The site on this bacterial DUF5615 domain-containing protein posed a problem of mixed chemistry. Acidic and basic side chains lay among prolines, aliphatic groups and exposed loop backbone, so a binder had to accommodate charges, hydrogen-bonding groups and nonpolar surface together. All structures and binding effects described here were inferred by computation, and none was observed experimentally.

Target sequence: MTIRLYLDEDVRPLLATVLRSRGYDVLTAAEAGRTGEPDLNQLEYAASEGRAFVTHNIRDFQRLAKEYGQQGLRHGGIVFAPQMPFKDLLRLTLRMLSQVGEEAFQDRVEWLTRFHG

Starting antibody Fv: VH: EVQLQESGPSLVKPSQTLSLTCSVTGDSITYYEWSWIRKFPGNKLEYMGYIDYDGGTAYHPSLKSRISITRDTSKNQYYLQLNSVTTEDTATYYCARSTGRYWGQGTSVTVSS VL: DIVLTQSPATLSVTPGDSVSLSCRASQSIHADLHWYQQKSHESPRLLIKYATQLVSGIPSRFSGSGSGTDFTLSINSVETEDFGMYFCQQYFDDVYTFGGGTKLEIK

Modelled complex:
Amino acid sequence: MTIRLYLDEDVRPLLATVLRSRGYDVLTAAEAGRTGEPDLNQLEYAASEGRAFVTHNIRDFQRLAKEYGQQGLRHGGIVFAPQMPFKDLLRLTLRMLSQVGEEAFQDRVEWLTRFHG
Amino acid sequence: EVQLQESGPSLVKPSQTLSLTCSVTGDSITYYEWSWIRKFPGNKLEYMGYIDYDGGTAYHPSLKSRISITRDTSKNQYYLQLNSVTTEDTATYYCARSTGRYWGQGTSVTVSS
Amino acid sequence: DIVLTQSPATLSVTPGDSVSLSCRASQSIHADLHWYQQKSHESPRLLIKYATQLVSGIPSRFSGSGSGTDFTLSINSVETEDFGMYFCQQYFDDVYTFGGGTKLEIK
Repeated sequence: MTIRLYLDEDVRPLLATVLRSRGYDVLTAAEAGRTGEPDLNQLEYAASEGRAFVTHNIRDFQRLAKEYGQQGLRHGGIVFAPQMPFKDLLRLTLRMLSQVGEEAFQDRVEWLTRFHG
Repeated sequence: EVQLQESGPSLVKPSQTLSLTCSVTGDSITYYEWSWIRKFPGNKLEYMGYIDYDGGTAYHPSLKSRISITRDTSKNQYYLQLNSVTTEDTATYYCARSTGRYWGQGTSVTVSS
Repeated sequence: DIVLTQSPATLSVTPGDSVSLSCRASQSIHADLHWYQQKSHESPRLLIKYATQLVSGIPSRFSGSGSGTDFTLSINSVETEDFGMYFCQQYFDDVYTFGGGTKLEIK
């Protein structure tokens, strides 16, 4: 199974559009009507949907990911993406999606930049 | 909380190099794209360029021959260098995090003989 | 590079009027368009991200619409604090150009 994504509200909406055109399952916080909700609610929603959460808000979600692990809570994966030009964002996300399956990505916390090449 | 602060000279002579520093607190400059923008007299904004998470840069084509954006990750600072300035470079210079949520307060630079 | 054309250059209105400001891109930028307000002696303030998404803390009288090449910032019932400069900015390519701005001024 290919990783299904949930994009934080600050991640470019064009990423969702392009990934869907290539057959990937992507949902954004804006599309889910969850813009402005607390960080914990965003992570809980992504986890309940079995989606990997992609965010530029690295510091806050590093803390939340640690708390999730300490409490034994499960999630579909968390991806920390530095803010970057769209061509890099798309390229690295496509590489991640091609290299790791959804089952293997459960409870993983990864930097998107790990997928440079 | 994220804060940006520009620093540098307020007066530069024509043909000299303008050098500005942006000091960032509250987050790591390696997590984001960081921009330089200037506002000319007459309220026109010009995007000058950015430095990204791994030190890559992009510059406005009109400035490409004389602009350099660099960083020092150990100081959490990034820099603007603009060579061979003219009076047309007189502006208020801003540093900003690229999605435009956080801006410095701006520093006024006059280029005059 | 991508050119953003804002119109009108100046818009004179009375508080309470509703207004629309236009930004037109020289090529499709999809939804990668932000709107800023800049008052005298202040840094720009982000109002709308990605064409339509209102930024937290910005009054709901502000809204954005459009995609592709044609974008609109709407202010429903202008207040005295809204007068100033408004800029669009594209985030589509590597050089995030601004429009020329619209000055919103009191009639």

Heavy- and light-chain residues carry the prefixes H: and L:, target residues carry none, and numbering is sequential along each chain. In the starting model, the light chain faced the stretch from Glu9 to Leu14, while the heavy chain met Ile58, Arg59, Trp111 and the loop from Pro82 to Pro85. Each round was built on, and compared with, the best design to that point, termed the incumbent.

## Round 1

With L:p.Ala31Ser, the binder was expected to bind more tightly. Neither the alanine nor the serine at this CDR-L1 position made a persistent contact with the target, so the contacts did not explain the gain. The variant became the incumbent.

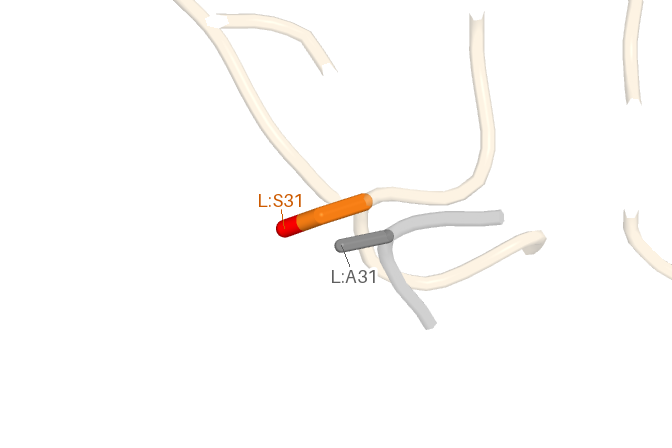
L:p.Ala31Ser, with the old side chain in gray and the new in orange; target residues, blue in other close-ups, are too distant to be drawn. These views use one predicted model apiece and draw its polar contacts as dashes; the discussion ignores those that don't recur across predictions.

## Round 2

In a word, the prediction for L:p.Tyr50Gln was worse, and by a wide margin. In CDR-L2, L:Tyr50 had hydrogen-bonded to the Asp10 backbone and lain against Asp10, Arg12 and Pro13. The variant could not be placed reliably on the target. Glutamine can donate a hydrogen bond but has no broad, rigid ring, which suggested that polarity alone was insufficient. The mutation was discarded.

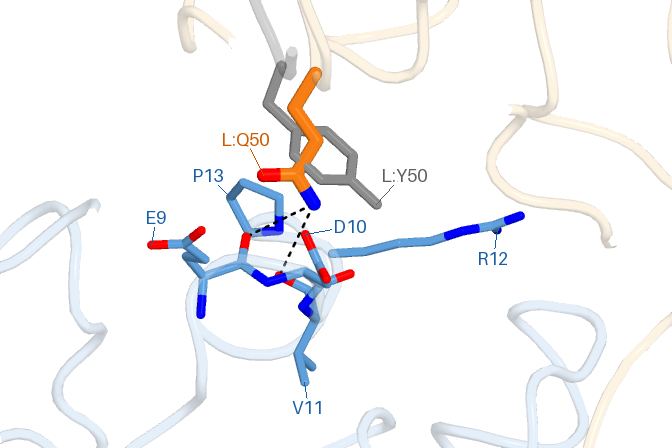
L:p.Tyr50Gln with target residues Glu9 to Pro13.

## Round 3

When L:p.Gln53Trp was introduced, the predicted complex was much weaker. The CDR-L2 glutamine had rested against Ala30, in a target helix, whereas the tryptophan variant had no dependable binding geometry. The fused indole rings may have been awkward to fit there, although no specific clash was established. The incumbent was retained.

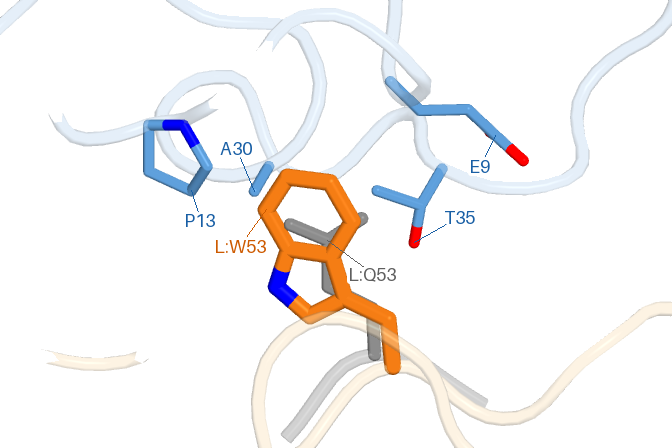
L:p.Gln53Trp with Glu9, Pro13, Ala30 and Thr35 of the target.

## Round 4

Introducing L:p.Asp32Pro was predicted to weaken binding greatly. L:Asp32, in CDR-L1, had formed a salt bridge with Arg12, and its replacement left the docking uncertain. Proline removes the negative charge and also constrains the backbone, so either effect could have been responsible. The aspartate was kept.

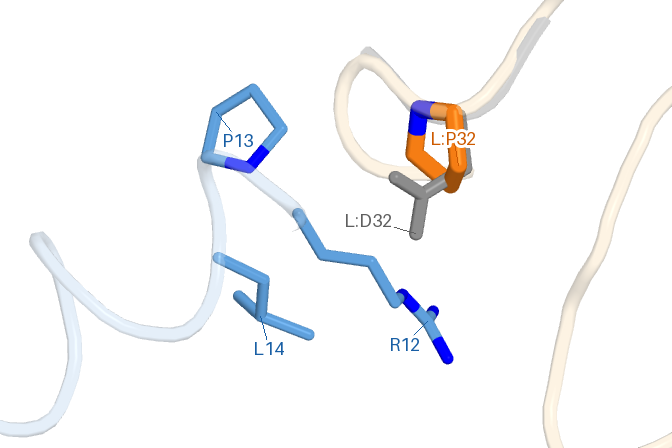
L:p.Asp32Pro, laid onto the earlier design's pose, with Arg12, Pro13 and Leu14 of the target.

## Round 5

The computed effect of H:p.Asp27Asn on binding was strongly detrimental. H:Asp27, in CDR-H1, had only grazed Arg59, yet the asparagine variant yielded no trustworthy complex. Because asparagine preserves the size of aspartate but lacks its charge, attraction to the arginine may have mattered more than the slight contact implied. The mutation was dropped.

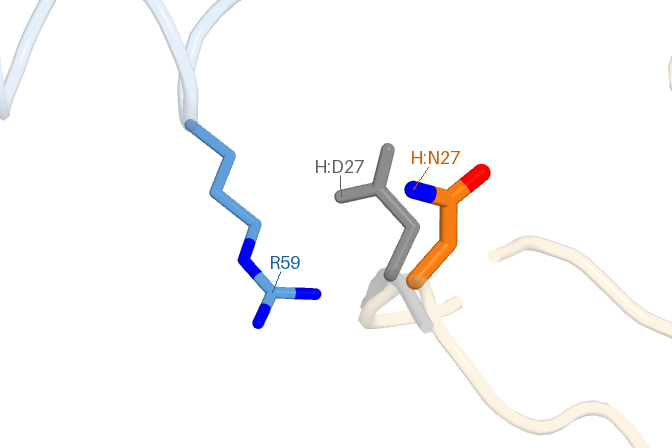
H:p.Asp27Asn with target Arg59.

## Round 6

L:p.His30Ser amounted to a major downgrade in predicted binding. The imidazole of L:His30, in CDR-L1, had lain against the helical residue Leu14. With serine, the model settled on no reliable orientation, plausibly because a small polar side chain could not cover the leucine as the ring had. The histidine stayed.

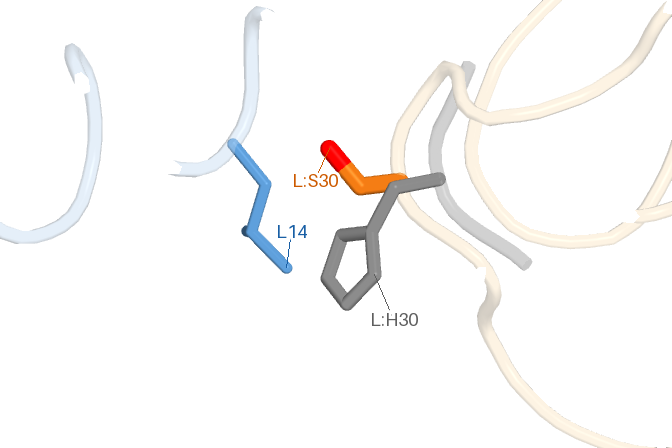
L:p.His30Ser with target Leu14.

## Round 7

With L:p.Tyr50Gly, the binder was expected to bind far less tightly. Glycine removed both the hydroxyl available to the Asp10 backbone and the ring that had covered Asp10, Arg12 and Pro13, and no credible complex emerged. Added loop flexibility may have contributed, but loss of the ring was the feature shared with the glutamine variant. The incumbent stood.

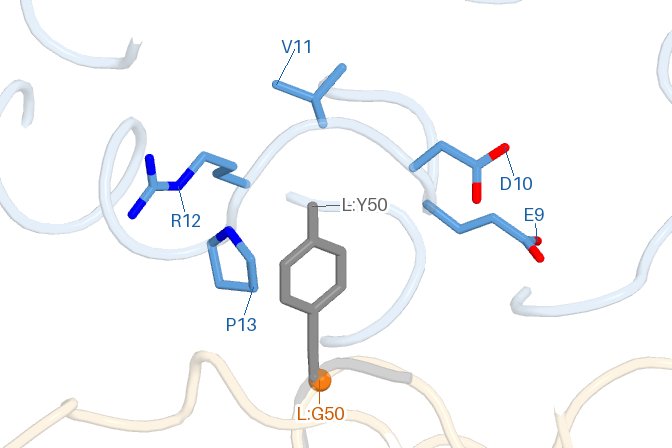
L:p.Tyr50Gly, laid onto the earlier design's pose, with target residues Glu9 to Pro13.

## Round 8

The one-word forecast for H:p.Ser98Asn + H:p.Arg101Gly was better. Both positions lay in CDR-H3. H:Ser98 had brushed Gln83, while H:Arg101, though paired with Glu9 and Asp10 in the starting model, had no lasting contact in the incumbent. Neither new residue engaged the target consistently, so the contacts left the gain unexplained, and it could not be assigned to either mutation. Both were carried forward.

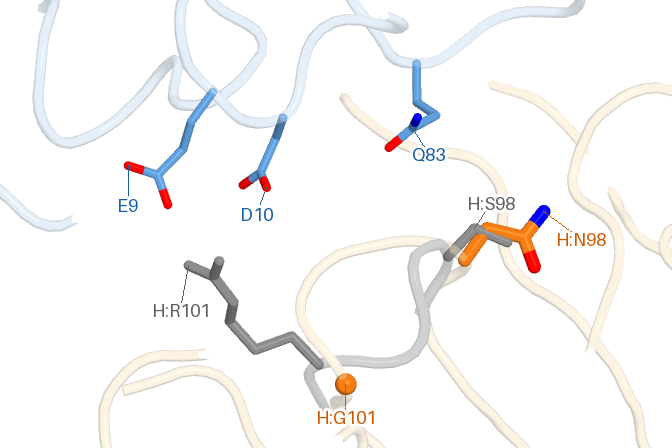
H:p.Ser98Asn + H:p.Arg101Gly with Glu9, Asp10 and Gln83 of the target.

## Round 9

When L:p.Lys49Arg + L:p.Tyr91Phe was introduced, the modelled complex was much weaker. The framework residue L:Lys49 had leaned on Glu9 and formed salt bridges with Glu9 and Asp10. L:Tyr91, in CDR-L3, had engaged Arg12 through close contact and a backbone hydrogen bond, and had also hydrogen-bonded to Gln83.

The variant could not be docked with confidence, although both mutations were conservative. Arginine retains the charge in a larger, flatter group, and phenylalanine retains the ring without its hydroxyl. Their effects were not separated, and neither was adopted.

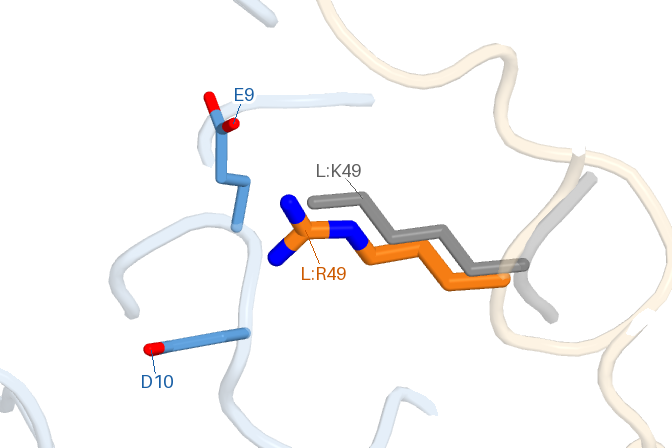
L:p.Lys49Arg with Glu9 and Asp10 of the target.

## Round 10

Introducing L:p.Gln53Tyr was predicted to leave binding about the same. In this incumbent the glutamine had skimmed Glu9, Pro13, Ala30 and Thr35, whereas tyrosine sat more firmly against Pro13 and Ala30. The position thus accepted an aromatic ring smaller than tryptophan's, but the closer nonpolar contact brought no evident benefit. The glutamine was retained.

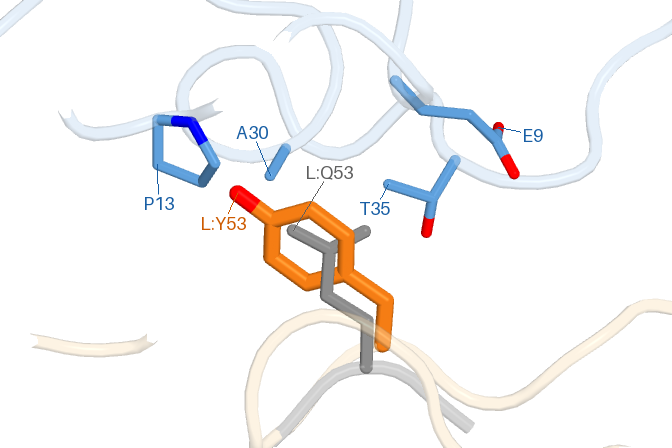
L:p.Gln53Tyr with Glu9, Pro13, Ala30 and Thr35 of the target.

## Round 11

The predicted effect of L:p.Tyr50Ala was severely detrimental, and the binder's placement again became uncertain. A methyl group could hardly reproduce the tyrosine's hydrogen bond to the Asp10 backbone or its coverage of Asp10, Arg12 and Pro13. Since alanine is less flexible than glycine, the missing phenol appeared the simplest explanation for all the losses at this position. The incumbent was unchanged.

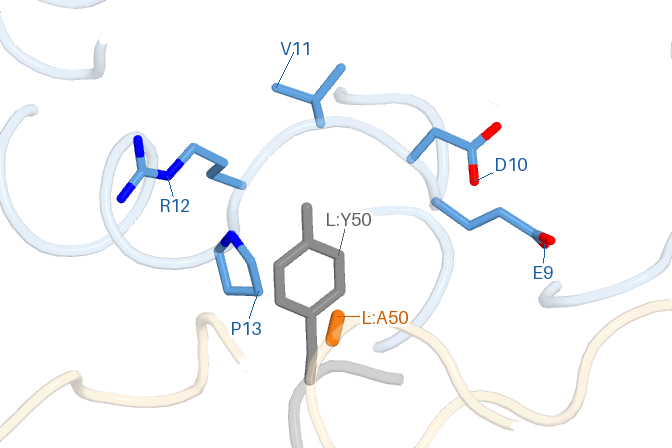
L:p.Tyr50Ala with target residues Glu9 to Pro13.

## Round 12

H:p.Gly26Tyr was best regarded as neutral for predicted binding. The CDR-H1 glycine had made only glancing contact with Arg59. The tyrosine formed a backbone hydrogen bond to that residue, and elsewhere H:Glu33 gained one to Gln83. The ring itself found no evident partner, and the added bonds did not translate into an advantage. The mutation was not kept.

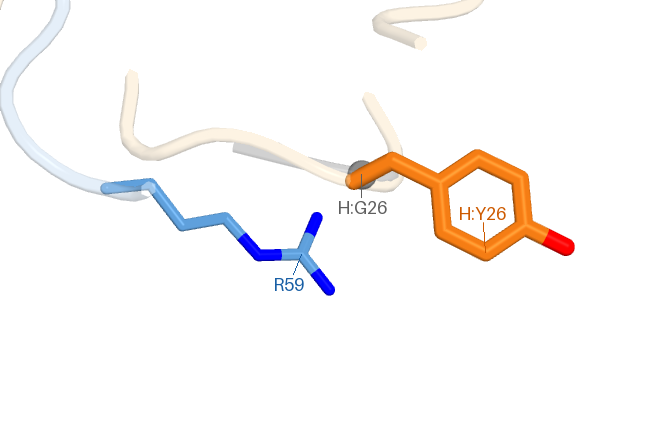
H:p.Gly26Tyr with target Arg59.

## Round 13

With H:p.Glu33Ile, the binder was expected to bind far more tightly. The CDR-H1 glutamate had lain against Gln83 and Met84 without forming a salt bridge. Isoleucine preserved that contact and added a backbone hydrogen bond to Gln83. Nearby, H:Asp52 came to rest against Pro85 and H:Asn98 gained a backbone hydrogen bond to Gln83, while L:Tyr91 lost its bond to the same residue.

A branched hydrocarbon probably suited the methionine better than a carboxylate, which is costly to strip of water. Because isoleucine's side chain cannot hydrogen-bond, the new bonds suggested that the target loop was also seated better. This variant became the incumbent.

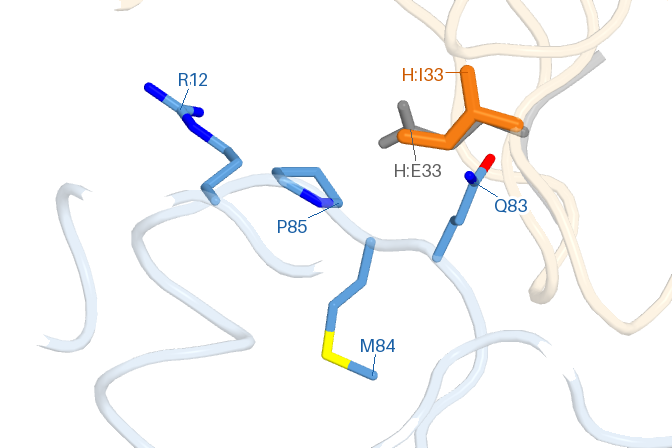
H:p.Glu33Ile with Arg12, Gln83, Met84 and Pro85 of the target.

## Round 14

In a word, the computed result for L:p.His30Ile was worse. Histidine had sat closely against Leu14, but isoleucine made only marginal contact. L:Phe92 also lost its hold on Leu14, and L:Tyr50 lost its hydrogen bond to the Asp10 backbone. Taken with the serine variant, this suggested that the flat imidazole offered a fit that hydrophobicity alone could not replace. The histidine was retained.

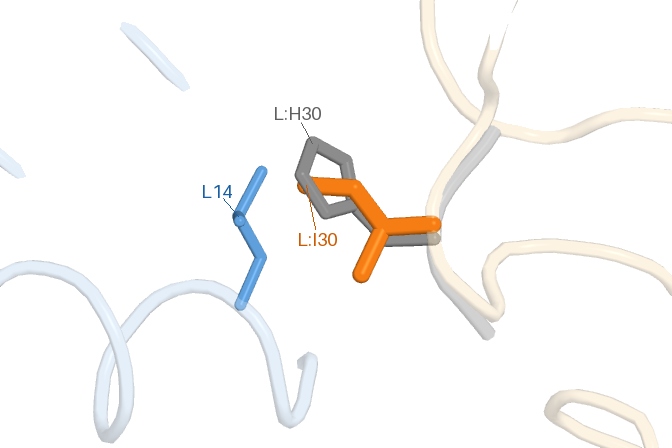
L:p.His30Ile with target Leu14.

## Round 15

When H:p.Tyr31His + L:p.Gln53Lys was introduced, the predicted complex was weaker. In CDR-H1, histidine preserved the tyrosine's contacts with Ile58 and Trp111, along with its main-chain hydrogen bond to the Gln83 backbone. Lysine gave up the glutamine's contact with Ala30 and only approached Glu9, forming no salt bridge. Either a smaller, more polar ring on a nonpolar patch or the lost Ala30 contact could have accounted for the decline. Both mutations were discarded.

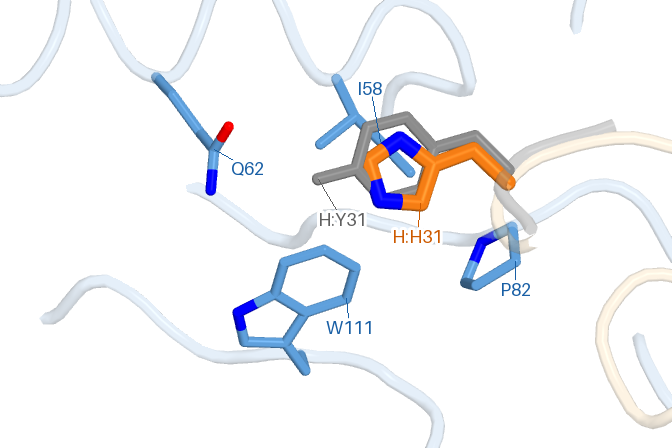
H:p.Tyr31His with Ile58, Gln62, Pro82 and Trp111 of the target.

## Round 16

Introducing L:p.Asp94Arg was predicted to weaken binding. The CDR-L3 aspartate had lightly touched Pro85, whereas arginine found no stable partner on the target, and H:Asp52 also lost contact with Pro85. Reversing the charge and lengthening the side chain may have disturbed the fit around this proline indirectly. The incumbent remained.

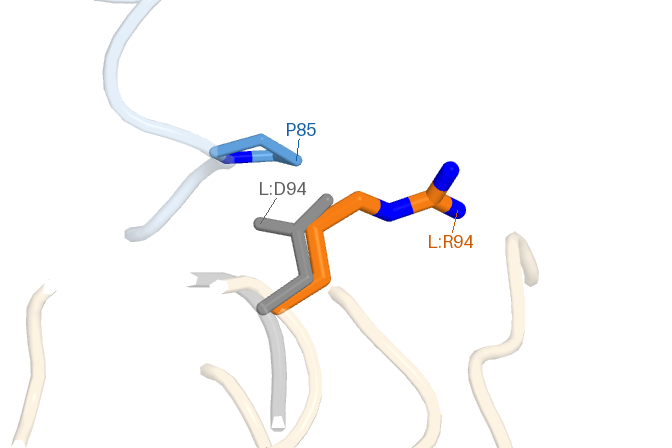
L:p.Asp94Arg with target Pro85.

## Round 17

The modelled effect of H:p.Ile33Asp + L:p.Tyr91Gly was strongly detrimental. Aspartate still lay against Gln83 but lost the isoleucine's backbone hydrogen bond and its contact with Met84. Glycine kept the backbone hydrogen bond to Arg12 but lacked the ring that had flanked it. H:Thr99 gained contact with Gln83, while H:Asp52 left Pro85 and H:Asn98 lost its bond to Gln83.

The result was consistent with an acid being poorly suited to H:33, although loss of the tyrosine could also have explained it. Neither mutation was adopted.

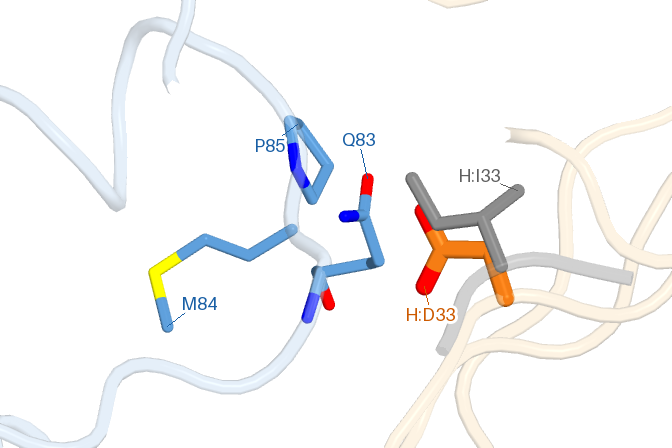
H:p.Ile33Asp with Gln83, Met84 and Pro85 of the target.

## Round 18

H:p.Gly26Asp + H:p.Tyr50Trp amounted to a neutral change in predicted binding. Like tyrosine before it at H:26, aspartate turned a faint contact with Arg59 into a backbone hydrogen bond, and no salt bridge formed. In CDR-H2, tryptophan lay against Pro85, which H:Tyr50 had only grazed. However, H:Asp52 now sat near the like-charged Asp88, and repulsion may have offset any gain. The incumbent was retained.

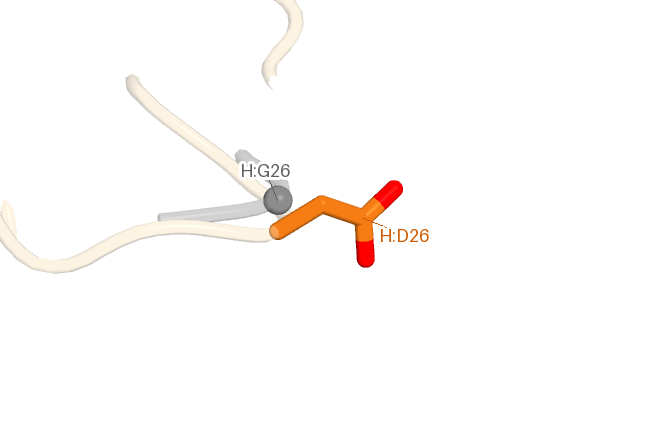
H:p.Gly26Asp, with no target residue near enough to be drawn.

## Final design and preferences of the site

The best design overall came from round 13 and carried H:p.Glu33Ile + H:p.Ser98Asn + H:p.Arg101Gly + L:p.Ala31Ser. It was predicted to bind far better than the starting antibody, with a confidently modelled interface.

Final sequence: VH: EVQLQESGPSLVKPSQTLSLTCSVTGDSITYYIWSWIRKFPGNKLEYMGYIDYDGGTAYHPSLKSRISITRDTSKNQYYLQLNSVTTEDTATYYCARNTGGYWGQGTSVTVSS VL: DIVLTQSPATLSVTPGDSVSLSCRASQSIHSDLHWYQQKSHESPRLLIKYATQLVSGIPSRFSGSGSGTDFTLSINSVETEDFGMYFCQQYFDDVYTFGGGTKLEIK

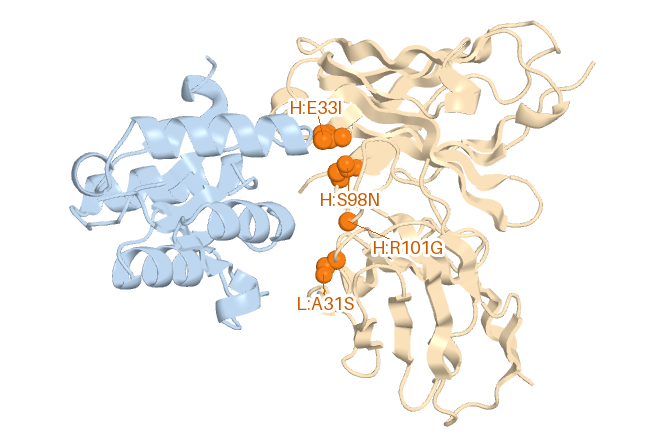
The whole final complex, with the target in pale blue, the binder in pale orange and side chains that differ from the start as orange spheres.

Along the Glu9 to Leu14 stretch, the predictions favored complementary charges beside flat rings. L:Lys49 paired with Glu9 and Asp10, and L:Asp32 with Arg12. Tyrosine at L:50 and histidine at L:30 outperformed every replacement tried, and L:Tyr91 and L:Phe92 added contact with Arg12 and Leu14, respectively. The preferences at L:49 and L:91 were less certain, having been tested only in double mutants.

On the heavy chain, the predictions favored a branched nonpolar side chain at H:33, against Gln83 and Met84, and an acid at H:27, which formed a salt bridge with Arg59 in the final model. H:Tyr31 covered Ile58 and Trp111, while H:Tyr32 and H:Tyr53, neither of which was varied, lined the Pro82 to Met84 segment. Backbone hydrogen bonds from H:31, H:33 and H:98 converged on Gln83.

The predictions argued against removing the rings at L:30 and L:50 or the charge at H:27, and against proline at L:32, tryptophan at L:53, arginine at L:94 or an acid at H:33. Extra contacts at H:26 and L:53 brought no computed gain. Overall, the models favored preserving the existing charge pairs and ring contacts while presenting an uncharged, nonpolar surface to Met84.